Reading the interface between a minibinder and MreB

The surface this binder covers on MreB, the bacterial cell shape-determining protein, is a group of largely hydrophobic strands bordered by helices and charged side chains. The 74-residue binder meets it mainly with its first and third strands and its second helix. All structures and binding outcomes here come from computer prediction, not measurement.

Target sequence: MVGTTEVAVISLNGVVYSSSVRIGGDRFDEAIINYVRRNYGSLIGEATAERIKHEIGSAYPGDEVREIEVRGRNLAEGVPRGFTLNSNEILEALQEPLTGIVSAVMVALEQCPPELASDISERGMVLTGGGALLRNLDRLLMEETGIPVVVAEDPLTCVARGGGKALEMIDMHGGDLFSEE

Starting binder: RRLDDLEGETVEFRVRFRDRSGEVRTYRVTLPAADALNPEDFARALLAPVRAADGEEGPFEVLSIRDSSDRRRR

Folding the sequences together gives this model.
Amino acid sequence: MVGTTEVAVISLNGVVYSSSVRIGGDRFDEAIINYVRRNYGSLIGEATAERIKHEIGSAYPGDEVREIEVRGRNLAEGVPRGFTLNSNEILEALQEPLTGIVSAVMVALEQCPPELASDISERGMVLTGGGALLRNLDRLLMEETGIPVVVAEDPLTCVARGGGKALEMIDMHGGDLFSEE
Amino acid sequence: RRLDDLEGETVEFRVRFRDRSGEVRTYRVTLPAADALNPEDFARALLAPVRAADGEEGPFEVLSIRDSSDRRRR
Repeated sequence: MVGTTEVAVISLNGVVYSSSVRIGGDRFDEAIINYVRRNYGSLIGEATAERIKHEIGSAYPGDEVREIEVRGRNLAEGVPRGFTLNSNEILEALQEPLTGIVSAVMVALEQCPPELASDISERGMVLTGGGALLRNLDRLLMEETGIPVVVAEDPLTCVARGGGKALEMIDMHGGDLFSEE
Repeated sequence: RRLDDLEGETVEFRVRFRDRSGEVRTYRVTLPAADALNPEDFARALLAPVRAADGEEGPFEVLSIRDSSDRRRR
């Protein structure tokens, strides 16, 4: 299953617009892998790309530049080499998939009746799932749309059990919040 | 555990709200697991505290953006 971003306008009477694009965490990881190949002549694996994304990845310019040291297989020499990446480079690497997400949101706003778009513009939008975990995606969307953004973070969840509470990691990335399994 | 294994239970999410000025506020939302599985109920539950602070009542329209990624990701 490849990662997707789903955009939906939900009214009192149900979904009035929905769209799905094949842009998710795996597309971000691929963008980082391709950037490193092109700019450092090096191959890195998906696990390394995911670590880079987690540690210094961002959808929007920040106040501080972050750095990470990584190792990859240098293509010209065929041996491992270390190099340093910074958050500005990763922001550049992610532009194509991020533009796709922004475009999908803008189309959704454009396709819904003006009355609904106006109400959404005043009240906000909701981000959920894996796309919400890329640092500053909420900021990118707010800056591009002018619409306030609510983000659900799901690494820690509290569940009531037997008259008490237990802190558990709930697998919201069981991919399908709408799955019946 | 998976969310769909929690029938009859409640779950709590940490939620971040970014307003038009770029300021971020954090709050928690508690809702039945069944509601979290429904995209409409989930989106409304996440946004409801912001709307309540503005004194608004009743159902409302929401723009929902959701990443449907592989369960093993991250």

Each design is built on the best one so far, called the reference. Edited residues are always the binder's, and the residues they touch are the target's.

1. Val11 to Ala shortens a first-strand residue that grazes target Cys158 and Val159. The variant is predicted to associate far less readily than the starting design. It has no reliable pose, and losing such faint contacts hardly explains that.

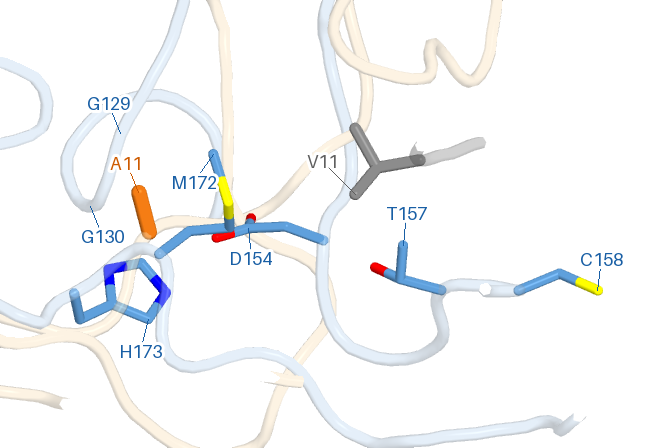
Val11 to Ala, overlaid on the reference pose near target Cys158 and Asp154, with the old side chain gray, the new one orange and target residues blue. The close-ups each come from a single predicted structure, whose polar contacts are dashed; some don't hold up in repeat predictions, and the text doesn't count them.

2. Val11 to Ala returns alongside Thr26 to Asp and Ser64 to Leu. Thr26 has no steady target contact, while Ser64, in the third strand, makes a backbone hydrogen bond with target Ala8. Predicted affinity is higher, and all three edits enter the reference. The pose shifts, and Leu64 keeps that bond while packing against target Ile10 and Val126. Ala11 and Asp26 make no steady contact. Covering hydrophobic surface with leucine is a plausible reason, though not isolated, and Ala11 is evidently tolerable in this company.

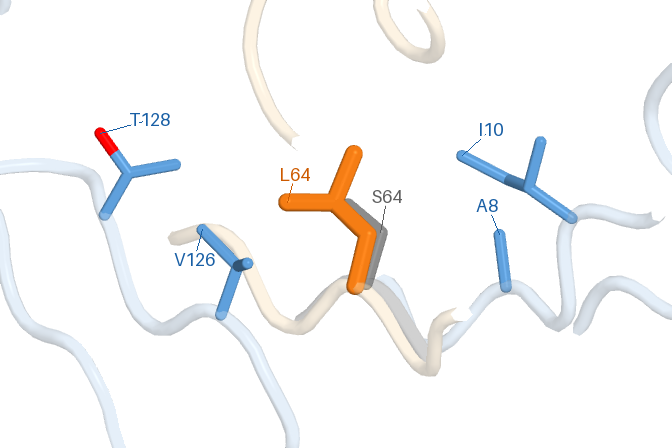
Ser64 to Leu, with target Ala8, Ile10, Val126 and Thr128.

3. Ser68 to Asn changes the end of the third strand, where serine hydrogen-bonds to the backbone of target Thr4 and to Glu6. This yields a binder expected to grip far less firmly. Asn68 keeps both bonds and also packs against Glu6, while binder Arg16 and Ala43 lose packing elsewhere. The local contacts do not account for the drop.

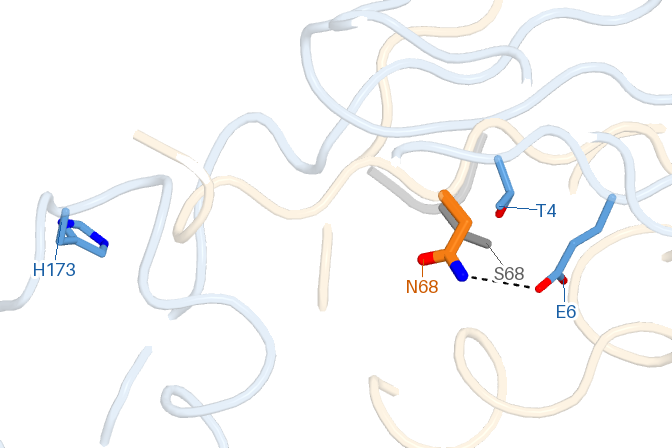
Ser68 to Asn, with target Thr4, Glu6 and His173.

4. Leu37 to Val, Asp67 to Ser and Arg73 to Phe come together. Leu37, in the first helix, rests on target Ala166 and Met169; Asp67 pairs with the backbone of Thr128 and touches Ala132; Arg73 has no steady partner. With these edits, predicted binding weakens sharply. No dependable pose emerges. Shortening two contacting side chains may contribute, but the effects cannot be separated.

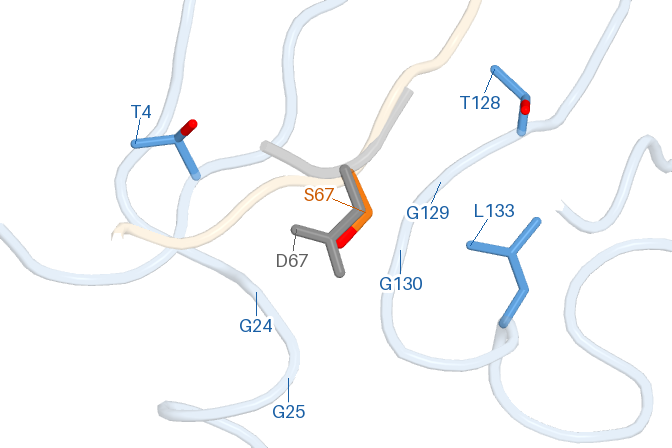
Asp67 to Ser, with target Thr4, Thr128, Gly129 and Gly130.

5. Phe42 to His alters a second-helix residue lying against target Thr128, and Glu56 to Pro replaces a loop residue salt-bridged to target Arg123. The modelled variant associates much less readily, with no trustworthy pose. Histidine is more polar than phenylalanine, and proline cannot form the salt bridge, so either edit could be responsible.

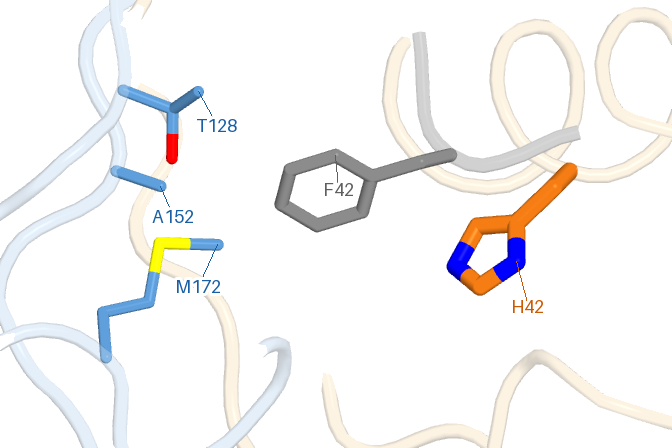
Phe42 to His, overlaid on the reference pose, with target Thr128, Ala152 and Met172.

6. Leu63 to Ile and Asp67 to Tyr both fall in the third strand. Leu63 sits among target Leu109, Ile120 and Met125 and bonds to the backbone of Val126, while Asp67 meets Thr128 and Ala132. Computed affinity is far lower, and the pose is uncertain. Isoleucine branches closer to the backbone and tyrosine adds considerable bulk; either might disturb the strand's fit.

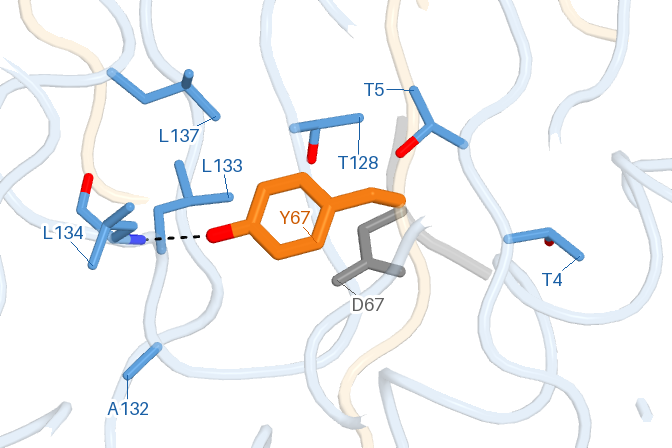
Asp67 to Tyr, with target Thr128, Ala132 and Leu133.

7. Ile65 to Leu is paired with Ser68 to Ile. Ile65 packs against target Val105, Met125 and Leu127, with backbone bonds to Val126 and Thr128; Ser68 bonds to Thr4 and Glu6. The resulting binder is predicted to hold much less firmly, without a settled pose. Leucine generally favors strands less than isoleucine does, and Ile68 has no side-chain hydrogen bond to offer Glu6. Both are possible causes.

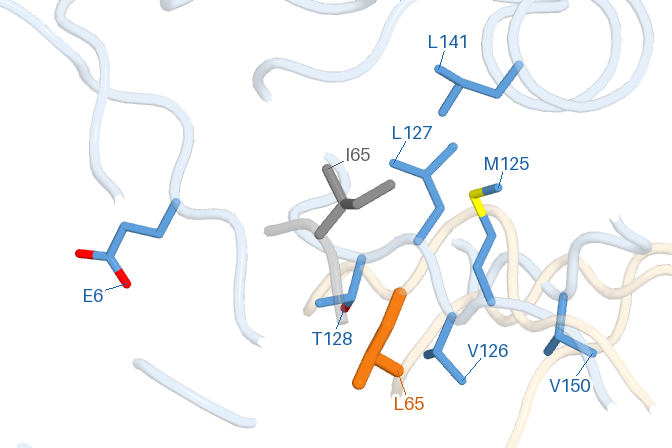
Ile65 to Leu, overlaid on the reference pose, with target Met125, Val126, Leu127 and Thr128.

8. Asp19 to Glu lengthens a residue that brushes target Met142 and Pro148, and Ala36 to Arg changes a first-helix position with no steady contact. Introducing the pair is expected to weaken binding. Glu19 still only brushes its neighbors, and Arg36 forms a salt bridge with target Asp154. The pose shifts, however, and binder Arg16, Ala43 and Leu46 lose packing on target Val151, Val126 and Val150 respectively. Those losses may outweigh the new charge pair.

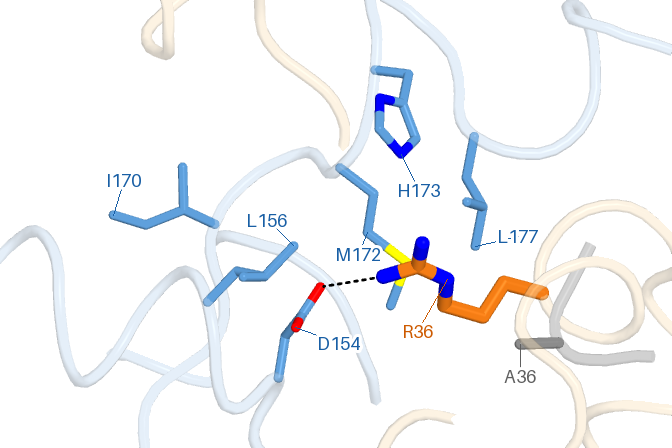
Ala36 to Arg, with target Asp154 and Leu156.

9. The edits are Glu9 to Lys, Phe17 to Ile and Leu47 to Ile. Glu9 skims target Val159, Phe17 covers Pro148 and Val150, and Leu47 lies on Val126 and Val150. In the prediction, this variant associates less readily. The pose moves, Lys9 has no steady partner, Ile17 retains only Val150, and Ile47 makes just glancing contacts. Thinner coverage of this hydrophobic patch is a likely cause.

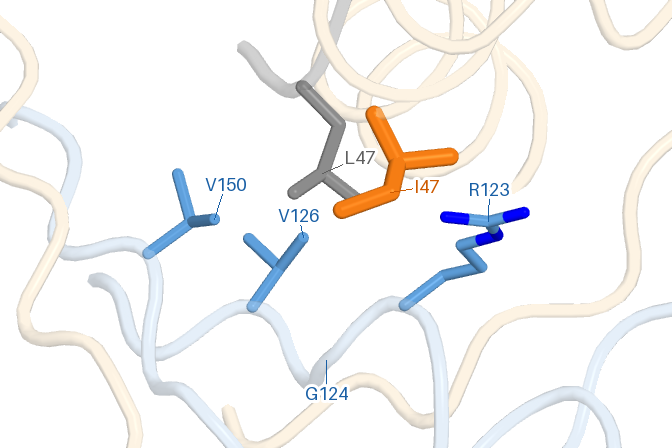
Leu47 to Ile, with target Arg123, Gly124, Val126 and Val150.

10. Arg2 to Phe changes a residue near the binder's N-terminus that has no steady target contact. Predicted affinity falls steeply, and no convincing pose remains. The contacts offer no explanation.

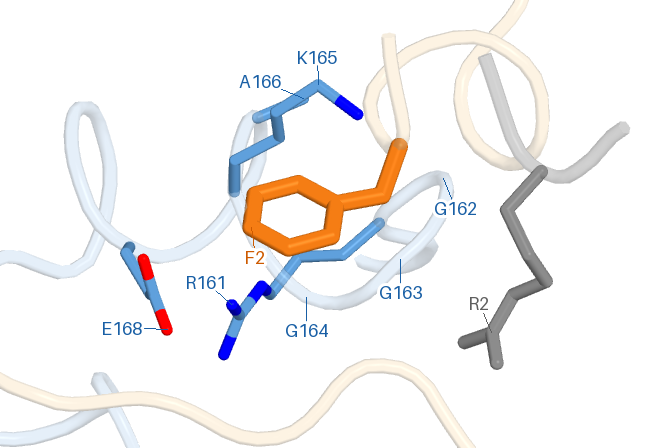
Arg2 to Phe, overlaid on the reference pose, with target Arg161, Lys165 and Glu168.

11. Arg14 to Ser comes with Arg66 to Ile. Arg14 packs on target Glu153 and bonds to its backbone; Arg66 makes both a backbone bond and a salt bridge with target Glu6. The modelled grip is looser. Ser14 keeps only the backbone bond. In a shifted pose, Ile66 contacts target Val105, Met125, Val126, Leu127 and Thr128, the partners of binder Ile65 in the reference. The strand seems to have slipped by one residue, perhaps because a hydrophobic side chain replaces the charge that helped align it.

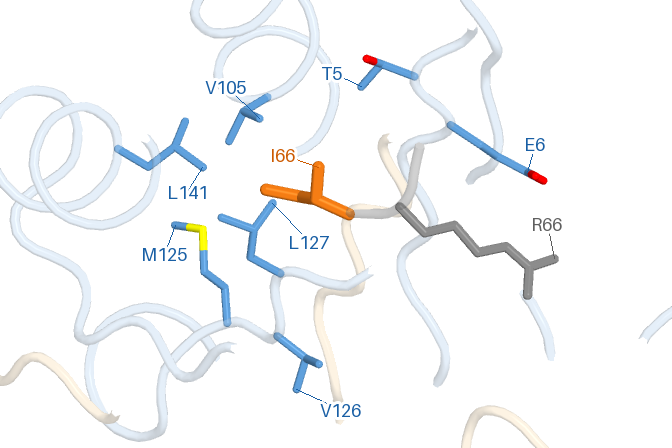
Arg66 to Ile, with target Glu6, Val105, Met125 and Leu127.

12. Arg51 to Gln removes a positive charge close to target Arg123, and Leu63 to Trp enlarges the residue nestled among target Leu109, Ile120 and Met125. With both in place, binding is predicted to be much weaker, and the pose is unreliable. Tryptophan may crowd the pocket, outweighing any relief of charge repulsion, though neither edit is tested alone.

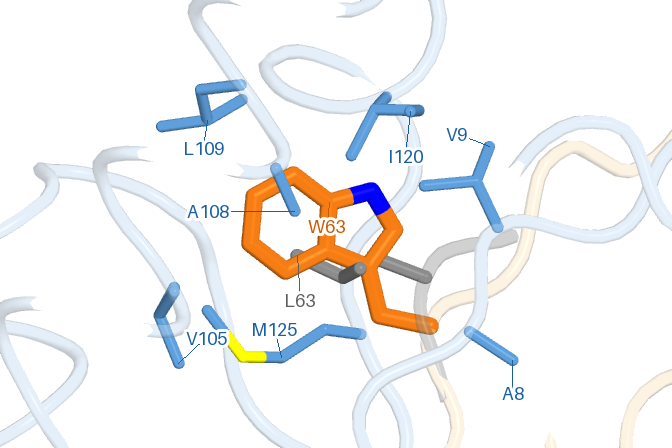
Leu63 to Trp, with target Leu109, Ile120 and Met125.

13. Arg28 to Val changes a second-strand residue without steady target contact. Glu61 to Pro changes the loop leading into the third strand, where glutamate touches target Ser11 and Leu116 and sits near Asp119. The variant is expected to associate more readily and becomes the reference. Pro61 packs against Leu116 and Asp119, while Val28 stays clear of the target. As the pose shifts, binder Phe42 reaches target Pro155 and binder Arg66 gains a salt bridge with target Asp154. Removing a repulsion and stiffening the loop could both help, although Val28 may contribute too.

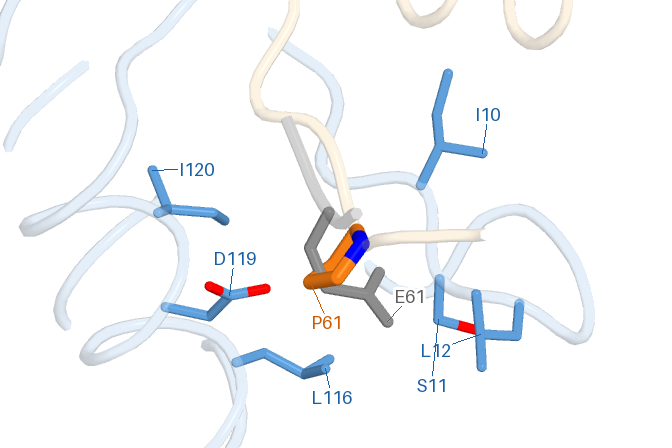
Glu61 to Pro, with target Ser11, Leu116 and Asp119.

14. This design combines Arg20 to Gly, Ile65 to Asn and Arg71 to Ile. Arg20 bonds to the backbone of target Ser121 and Gly146, Ile65 lies among Val7, Val105, Met125 and Leu127, and Arg71 forms a salt bridge with Asp154. Modelled affinity is far lower, with no credible pose. Placing a polar amide in a hydrophobic pocket is probably costly, but two arginines' interactions disappear as well.

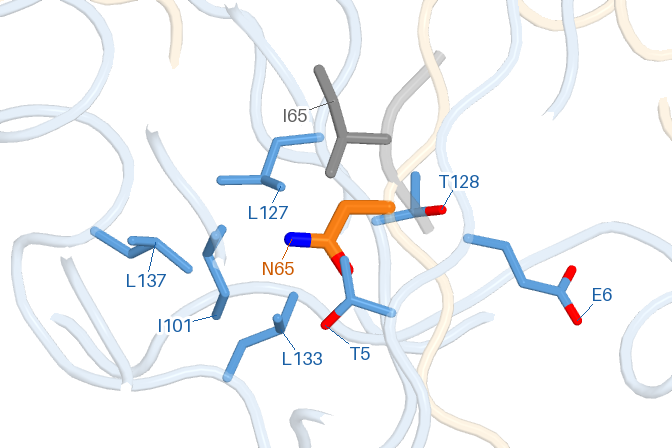
Ile65 to Asn, with target Leu127, Thr128 and Leu133.

15. Phe13 to Ser, Arg18 to Gln and Ala43 to Pro are made together. Phe13 touches target Pro155 and Cys158, and Ala43 touches Val126. Arg18 forms a salt bridge with Asp138, packs on Arg139 and Met142, and pairs with the backbone of Val149. The predicted hold is much poorer, and no pose is well supported. Losing an aromatic ring, losing a charge and putting proline in a helix are each plausible causes.

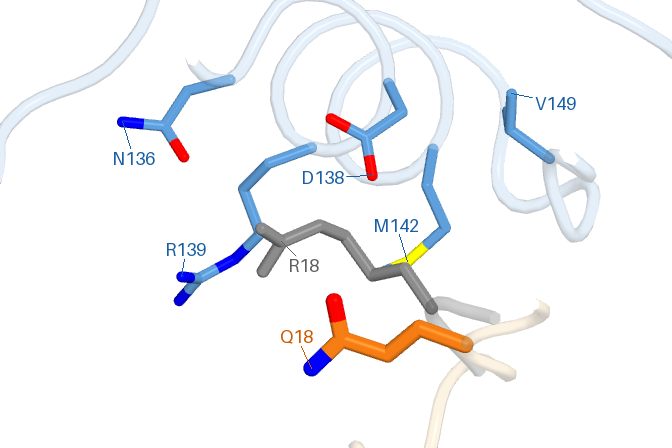
Arg18 to Gln, with target Asp138, Arg139, Met142 and Val149.

16. The edits are Glu12 to Ile, Arg51 to Tyr and Ser68 to Arg. Glu12 grazes target Cys158, Arg51 lies against Arg123 and forms a salt bridge with Asp119, and Ser68 bonds to Thr4. With these changes, predicted binding stays about the same, so the reference stands. Ile12 remains marginal, Tyr51 packs on Arg123, and Arg68 gains a salt bridge with target Glu6. Binder Arg66 and Arg71 lose their bridges to target Asp154, so gains and losses may cancel. Position 68 can apparently accommodate a large side chain.

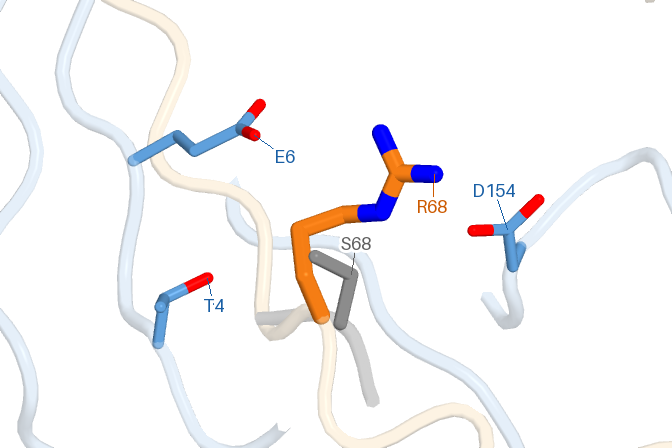
Ser68 to Arg, with target Thr4, Glu6 and Asp154.

17. Arg44 to Leu replaces a second-helix residue that hydrogen-bonds to the backbone of target Ser11. The variant is predicted to associate more readily and takes over as the reference. Leu44 packs against target Ile10, and the helix trades some contacts, with binder Val50 now reaching target Val150. This single edit suggests that hydrophobic cover on Ile10 is worth more here than the hydrogen bond.

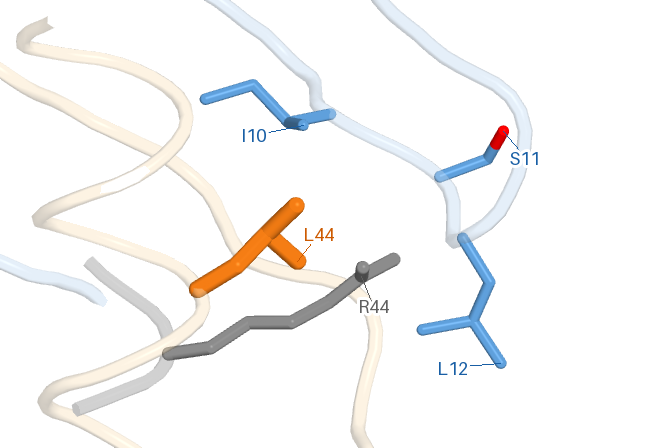
Arg44 to Leu, with target Ile10, Ser11 and Leu12.

18. Arg16 to Gln, Val24 to Ile and Leu64 to Ile are combined. Arg16 pairs with the backbone of target Val151 and touches Phe178, Val24 skims Glu181, and Leu64 bonds to Ala8 while covering Ile10 and Val126. Computed affinity drops greatly. In the shifted pose, Gln16 keeps its backbone bond and adds a hydrogen bond to target Asp138, Ile24 loses contact, and Ile64 only brushes Glu6 and Thr128. Binder Ala43 and Leu44 also come off target Val126 and Ile10. Uncovering that patch probably matters, although no single edit can be blamed.

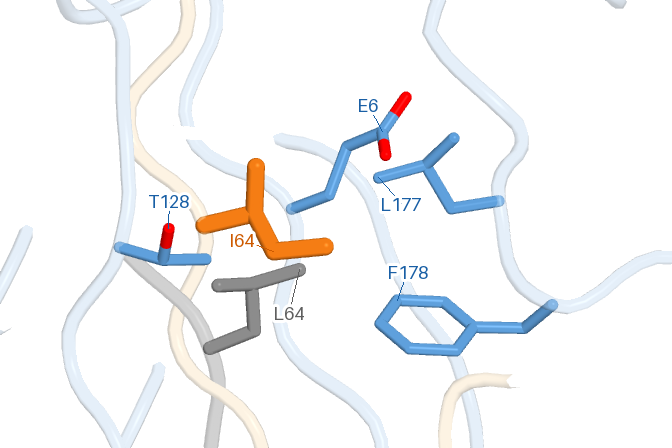
Leu64 to Ile, with the earlier binder overlaid on the new pose, near target Glu6 and Thr128.

The best overall is design 17, which carries Val11 to Ala, Thr26 to Asp, Arg28 to Val, Arg44 to Leu, Glu61 to Pro and Ser64 to Leu. It is predicted to bind far better than the starting design, and its interface is modelled with confidence.

Final binder: RRLDDLEGETAEFRVRFRDRSGEVRDYVVTLPAADALNPEDFALALLAPVRAADGEEGPFPVLLIRDSSDRRRR

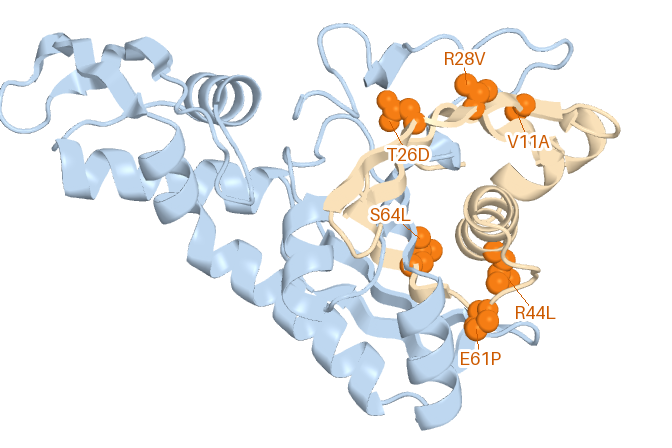
The final complex, with the target pale blue, the binder pale orange and side chains that differ from the start as orange spheres.

The predictions favor a binder whose third strand, from Val62 to Ser68, pairs with the target's backbone on both sides, along Thr4 to Ile10 and at Val126 and Thr128. Binder Leu63 and Ile65 fill the hydrophobic pockets around target Met125, while Leu64 and Leu44 cover target Ile10. Binder Phe17, Phe42, Ala43 and Leu46 extend the nonpolar cover over target Val126, Val150 and Ala152, and Arg16 and Arg18 pair with the backbone of target Val151 and Val149.

At the edges, the favored design has complementary charges: binder Arg18 opposite target Asp138, Arg66 opposite Glu6 and Asp154, and Glu56 opposite Arg123. Uncharged proline appears to suit binder position 61, beside target Asp119.

The predictions argue against polar or oversized residues in the pockets, a hydrophobic residue at binder position 66, and added salt bridges that cost central packing. Even swaps between leucine and isoleucine deserve caution, since every design containing one fares worse, though always alongside other edits.